Biochemist: The target is profilin from Helotiales, and the binder is a nanobody.

Target sequence: MKEVVSALSGQVDKLYAEGLHVAGERYVVTKAEGRSVYARKGKEGVVIVKTTQAVLVAHYGEGAIAGNAATTVEQLADYLINLGY

Starting nanobody: QVQLQESGGGLVQAGGSLRLSCAASGSSESFKSMGWYRQAPGKQRELVAHSLSEFILLYADSVKGRFTISRDNAKNTVYLQMNSLKPEDTAVYYCNADVPGLGSGGGEYWGQGTQVTVSS

Computed backbone of the complex, before any changes:
Amino acid sequence: MKEVVSALSGQVDKLYAEGLHVAGERYVVTKAEGRSVYARKGKEGVVIVKTTQAVLVAHYGEGAIAGNAATTVEQLADYLINLGY
Amino acid sequence: QVQLQESGGGLVQAGGSLRLSCAASGSSESFKSMGWYRQAPGKQRELVAHSLSEFILLYADSVKGRFTISRDNAKNTVYLQMNSLKPEDTAVYYCNADVPGLGSGGGEYWGQGTQVTVSS
Repeated sequence: MKEVVSALSGQVDKLYAEGLHVAGERYVVTKAEGRSVYARKGKEGVVIVKTTQAVLVAHYGEGAIAGNAATTVEQLADYLINLGY
Repeated sequence: QVQLQESGGGLVQAGGSLRLSCAASGSSESFKSMGWYRQAPGKQRELVAHSLSEFILLYADSVKGRFTISRDNAKNTVYLQMNSLKPEDTAVYYCNADVPGLGSGGGEYWGQGTQVTVSS
């Protein structure tokens, strides 16, 4: 979670260089811009999206296409923002 | 009947850590979602963190990077690891859970709350 806070505060270069660590495992960052951070470890990945008052963290595994997972979480983030989150 | 039991609250100095637990009982079904909310004196109850599913977690902006929600579905238990605590985290922390079901058997449940006090 500390690395998510760093990305949201504009320290994205370090995330691209060092990766995102989740539960002690390193994920390679594939996008870190705007409200969103995407990262992968093999066929698994994480999608992190900030809303107005909250942060969504989703982990996807095999059987999910990374683009579809990201789209789903981005749409959920939009929904939460419309509810005031 | 479904019951939620919080534990782990207490008094801690700023910068310290606490781990809250919420065990759910009285349901034969795994919970759909479980989470933590808090209410400070004179304020409305607010989101802290919620496990929307085993794959999707939601954190309030005020606690991101400091708090971590996790769950143990085998024990119907949700945890909140609270690190780098600040005086503004002082509140009663409530567990919330959705129990699947049709009709009046399913729904939203709340625990009794556990006090967290962070001194400066």

Structural biologist: All structures and binding effects here are computed, not measured, and may be mistaken.

Biochemist: Numbering each chain sequentially, what does F55N/L57F do to the nanobody in round one?

Structural biologist: It scores below the starting design. In the parent, these CDR2 residues form backbone hydrogen bonds, F55 with target H59 and L57 with target V57, like paired strands. The mutant cannot be placed reliably. Side chains may influence that pairing, but the two effects cannot be separated.

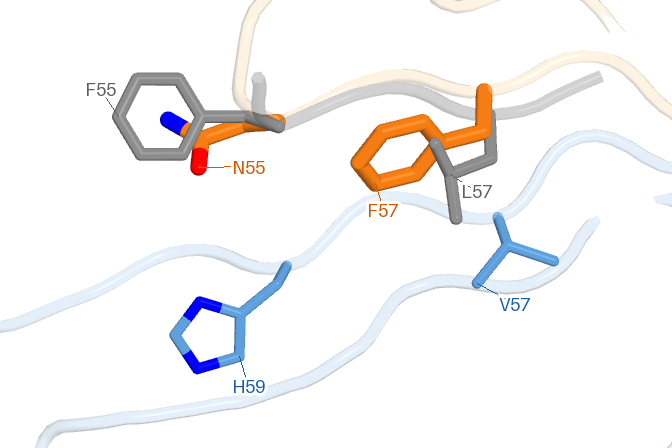
F55N/L57F beside target V57 and H59, with old side chains gray, new ones orange and target residues blue. Only one of the repeated predictions is pictured each time, with dashes for its possible hydrogen bonds; the text goes by what most predictions agree on, which may be fewer bonds.

Biochemist: What about I56L/L58P/Y59Q, also in CDR2?

Structural biologist: Predicted affinity decreases, and the binding position becomes uncertain. The parent's I56 only grazes profilin, but L58 rests against target A54, L56 and L80, while Y59 meets target M1 and V57 and bonds to V55's backbone. Proline suits strands poorly, making it a plausible but unproven cause.

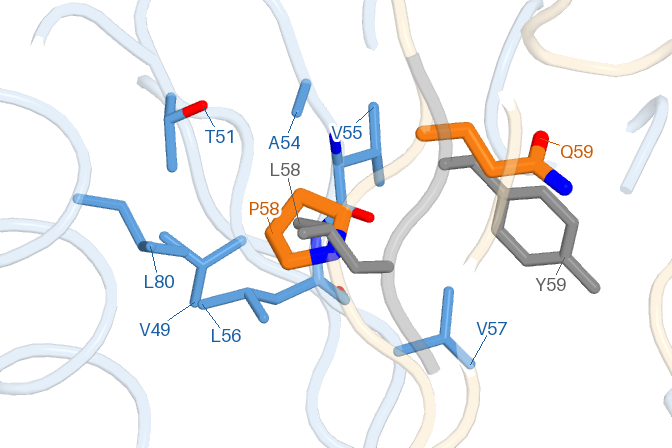
L58P/Y59Q laid onto the parent's pose, near target A54, V55, L56, V57 and L80.

Biochemist: And L52N/L57A/L58Y?

Structural biologist: It is less likely to bind, by the model, and has no dependable placement. The parent's L52 lies at the edge of target L56 and L76. Asparagine brings polarity to that greasy patch, alanine trims the paired strand, and tyrosine may crowd L58's site. Any of them could contribute.

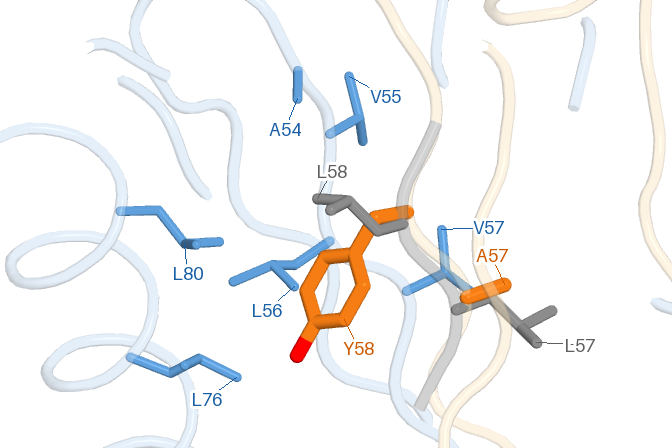
L58Y/L57A laid onto the parent's pose, near target A54, L56, V57 and L80.

Biochemist: How does L57I fare alone?

Structural biologist: It is inferior by the score, again without a trustworthy arrangement. Isoleucine has the backbone atoms leucine uses to bond with target V57, so the contacts don't explain this sensitivity.

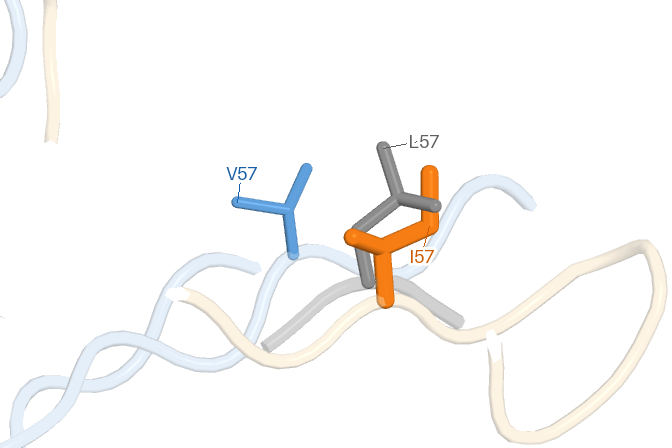
L57I beside target V57.

Biochemist: Next is L58W/Y59M.

Structural biologist: That is expected to be a weaker binder, with no convincing docking. Tryptophan may be too bulky for leucine's place among target A54, L56 and L80, though methionine also replaces the ring lying against target M1 and V57. The starting design remains the parent.

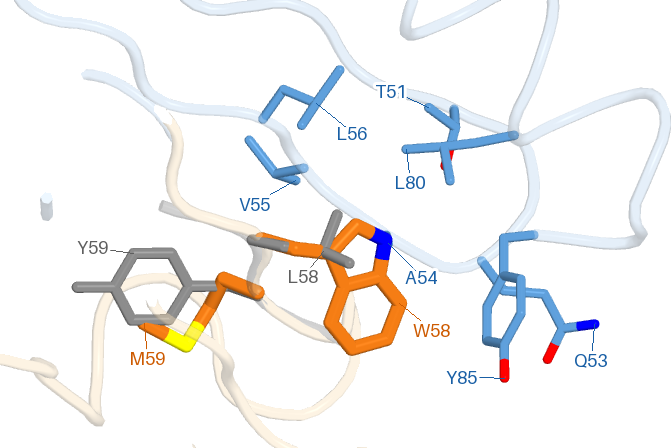
L58W/Y59M laid onto the parent's pose, near target A54, V55, L56 and L80.

Biochemist: What happens with S28I/G101L, in CDR1 and CDR3?

Structural biologist: Predicted affinity increases, and this becomes the parent. Both positions turn more hydrophobic, yet neither touches profilin consistently before or after, so the contacts leave the gain unexplained.

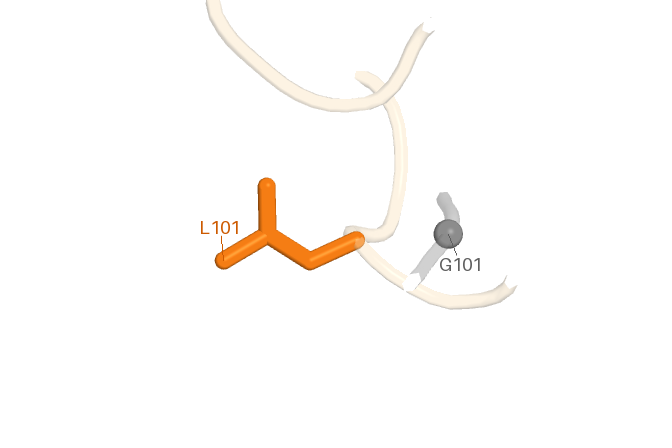
G101L, with the old binder laid onto the new pose and no target residue close enough to draw.

Biochemist: And P100G, in CDR3?

Structural biologist: It scores above the parent and is carried forward. Neither residue makes a lasting target contact, but the nanobody's framework Y37 gains a hydrogen bond to target Y85. Swapping rigid proline for flexible glycine may let the nanobody settle differently.

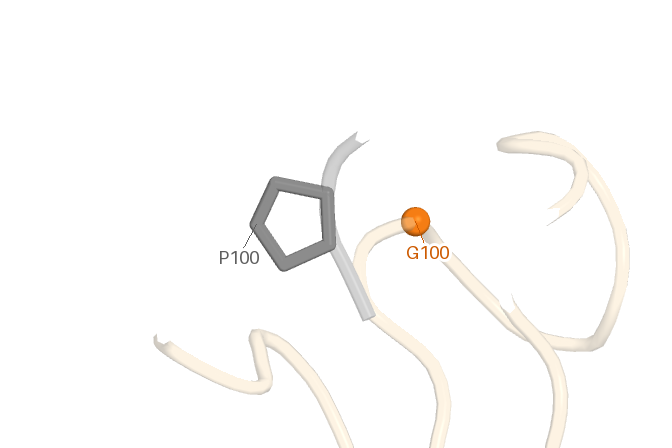
P100G, with the old binder laid onto the new pose and no target residue near enough to show.

Biochemist: What does E29S/F55Y/L102I do?

Structural biologist: It is expected to be a stronger binder, so all three mutations stay. In CDR3, L102 already lay against target Y85. Isoleucine keeps that contact, reaches target L80 and makes a backbone hydrogen bond to target Y79. The nanobody's L52 and L101 also settle against target L76. Y55 preserves the bond to target H59, and position 29 still has no stable contact. Fuller coverage of the hydrophobic helix surface could explain the gain, but no single mutation can claim it.

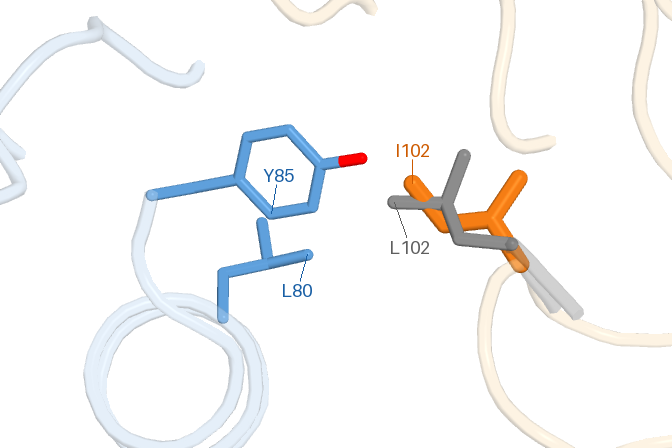
L102I beside target L80 and Y85.

Biochemist: On that parent, what about L52I?

Structural biologist: Predicted affinity is essentially unchanged, and the parent stays. Isoleucine, similarly sized and greasy, still meets target L76. The nanobody's L101 loses target L76 and its I102 loses target L80, so those contacts may not be essential.

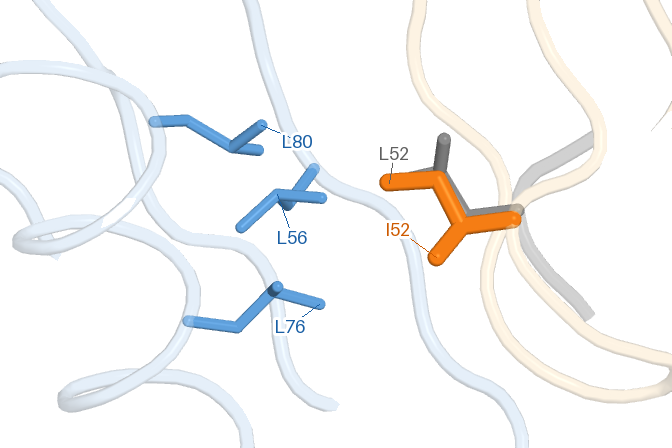
L52I among target L56, L76 and L80.

Biochemist: And L52T/Y55R?

Structural biologist: It scores far below the parent. Smaller, more polar T52 leaves target L76 and only brushes T72. R55 loses the backbone bond to target H59, merely skimming it and G61. In CDR3, L101 loses target L76, and I102 loses target L80 and Y85. Both the strand pairing and the hydrophobic cover appear to loosen.

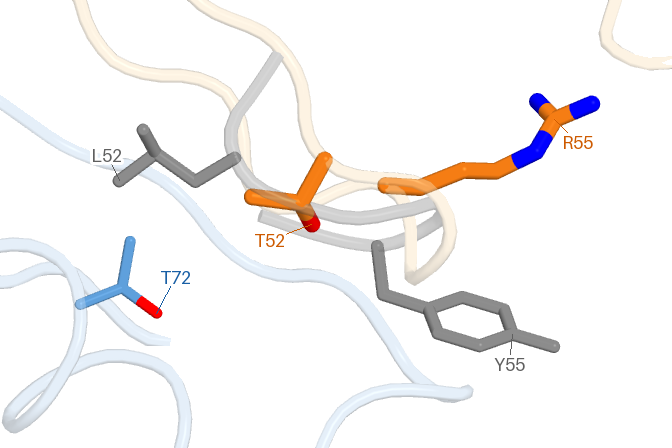
Y55R/L52T near target T72, with the old binder laid onto the new pose.

Biochemist: How about I56T/S104G?

Structural biologist: Predicted affinity decreases sharply, and no reliable complex emerges. The parent's I56 now leans on target L76, while S104 in CDR3 only grazes target Y79. Threonine puts a hydroxyl at a hydrophobic contact, a reasonable suspect, although glycine could also unsettle CDR3.

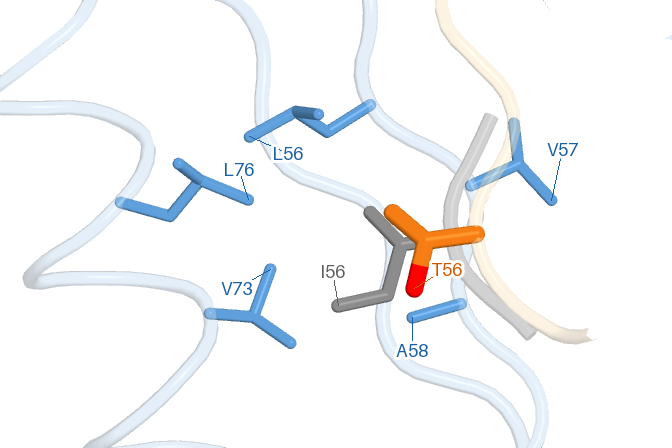
I56T near target L56, A58, V73 and L76.

Biochemist: What comes of I56F/L57S/Y59V?

Structural biologist: It is inferior by the score. F56 keeps target L76 and adds A58, while S57 and V59 retain their backbone bonds to target V57 and V55. The nanobody's L52 shifts from target L76 to L80, its L58 gains target Y85, and its D61 gains target A54. The larger ring may displace its neighbors, or serine may support the strand less well. Either way, extra contacts don't guarantee a better prediction.

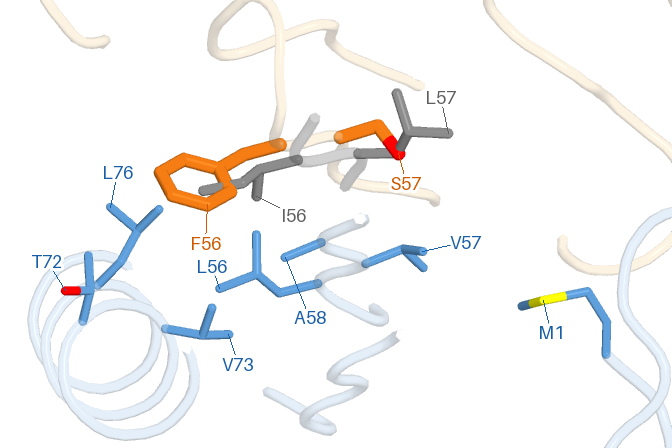
I56F/L57S near target V57, A58 and L76.

Biochemist: And Y59L/G103E?

Structural biologist: That is much less likely to bind, by the model. L59 keeps the backbone bond to target V55 and touches M1. In CDR3, G103 sat lightly by target Y79 and L83, whereas glutamate makes no persistent contact. Nanobody I56 gains target A58, but Y37 loses its bond to target Y85, L52 loses target L76, and K64 loses target V55. A charge may be unwelcome beside that nonpolar surface, though it isn't tested alone.

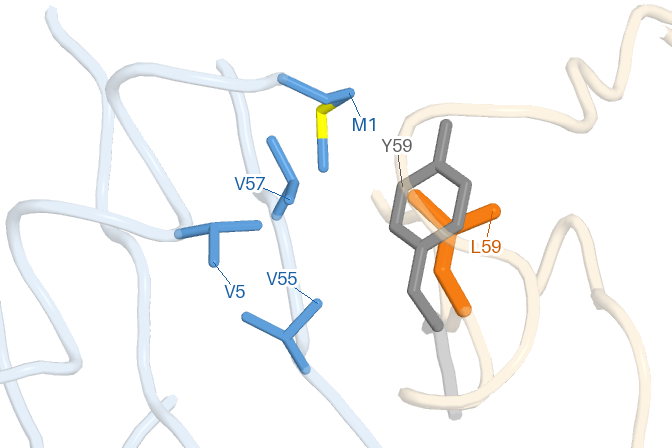
Y59L near target M1, V5, V55 and V57.

Biochemist: What about M34I/Y55G/I102P?

Structural biologist: It is expected to be a much weaker binder. Position 34, in CDR1, has no regular target contact either way. G55 loses the bond to target H59. P102 gives up target L80, Y85 and the bond to Y79, which it now only skims. The nanobody's Y37 and L58 also lose target Y85 and A54, respectively. Glycine may slacken the strand, while proline restricts the loop and has no backbone hydrogen to donate.

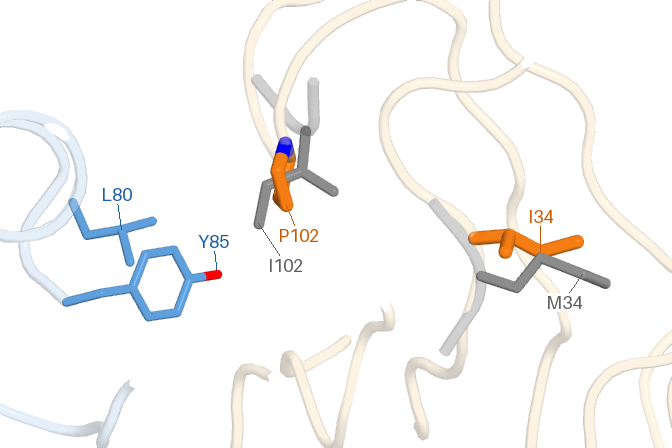
I102P/M34I, with target L80 and Y85.

Biochemist: How does Y55R/I102W compare?

Structural biologist: It is far inferior by the score. This time R55 keeps the bond to target H59, so arginine need not break it. W102 still covers target L80 and Y85 but loses the bond to Y79. Nanobody Y59 gains target V57, yet Y37 loses its bond to target Y85, and L52 and L101 both leave target L76. Tryptophan's bulk may disturb the fit, though arginine could share responsibility.

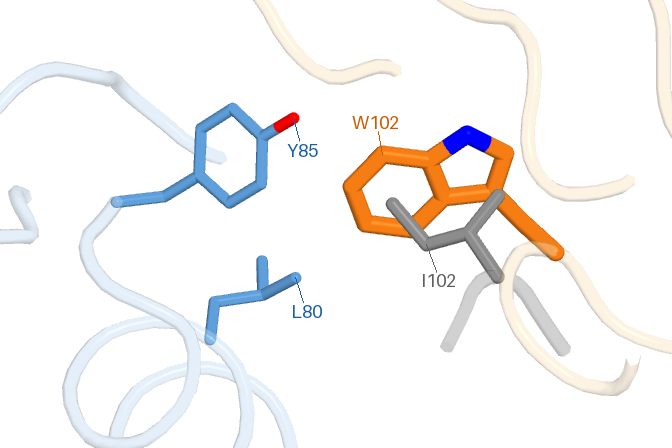
I102W beside target L80 and Y85.

Biochemist: And Y59M alone?

Structural biologist: It scores about level with the parent and isn't kept. Methionine preserves the backbone bond to target V55, so the ring seems dispensable here. That points toward L58W as the trouble in round five, although the parent was different then.

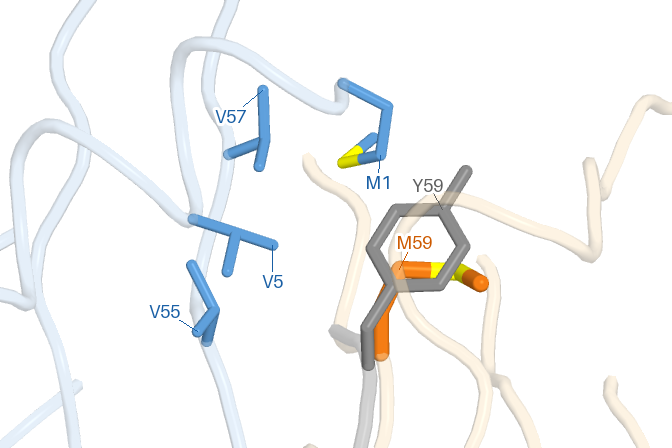
Y59M near target M1, V5, V55 and V57.

Biochemist: Which design comes out best overall?

Structural biologist: The one from round eight, carrying S28I/E29S/F55Y/P100G/G101L/L102I. It scores far above the start, and its predicted interface is moderately confident.

Final nanobody: QVQLQESGGGLVQAGGSLRLSCAASGSISSFKSMGWYRQAPGKQRELVAHSLSEYILLYADSVKGRFTISRDNAKNTVYLQMNSLKPEDTAVYYCNADVGLIGSGGGEYWGQGTQVTVSS

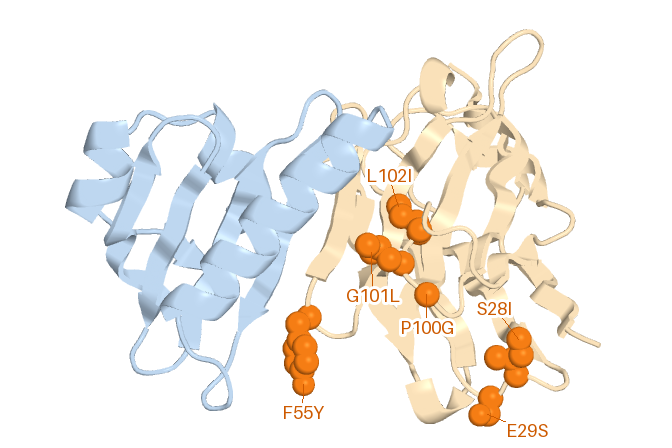
The whole final complex, with profilin pale blue, the nanobody pale orange and side chains that differ from the start as orange spheres.

Biochemist: So what does this profilin want from a binder?

Structural biologist: The predictions favor a CDR2 strand whose positions 55, 57 and 59 pair with the backbone of target H59, V57 and V55. They prefer an aromatic at 55 and leucine at 57, while 59 accepts tyrosine or methionine.

They also favor medium-sized hydrophobic side chains: nanobody 52, 56 and 101 against target L76, leucine 58 against target A54, L56 and L80, and isoleucine 102 against target L80 and Y85, with a backbone bond to Y79. Nearby, glycine is preferred to proline at 100.

In the framework, Y37 and L47 hold target Y85, D61 forms a salt bridge with target K50 and a backbone bond with Q53, and K64 rests against target V5 and V55, though none of these is varied.

The changes to avoid, mostly inferred from combined mutations, are polar residues at 52 or 56, proline or large rings at 58 or 102, arginine, asparagine or glycine at 55, and glutamate at 103.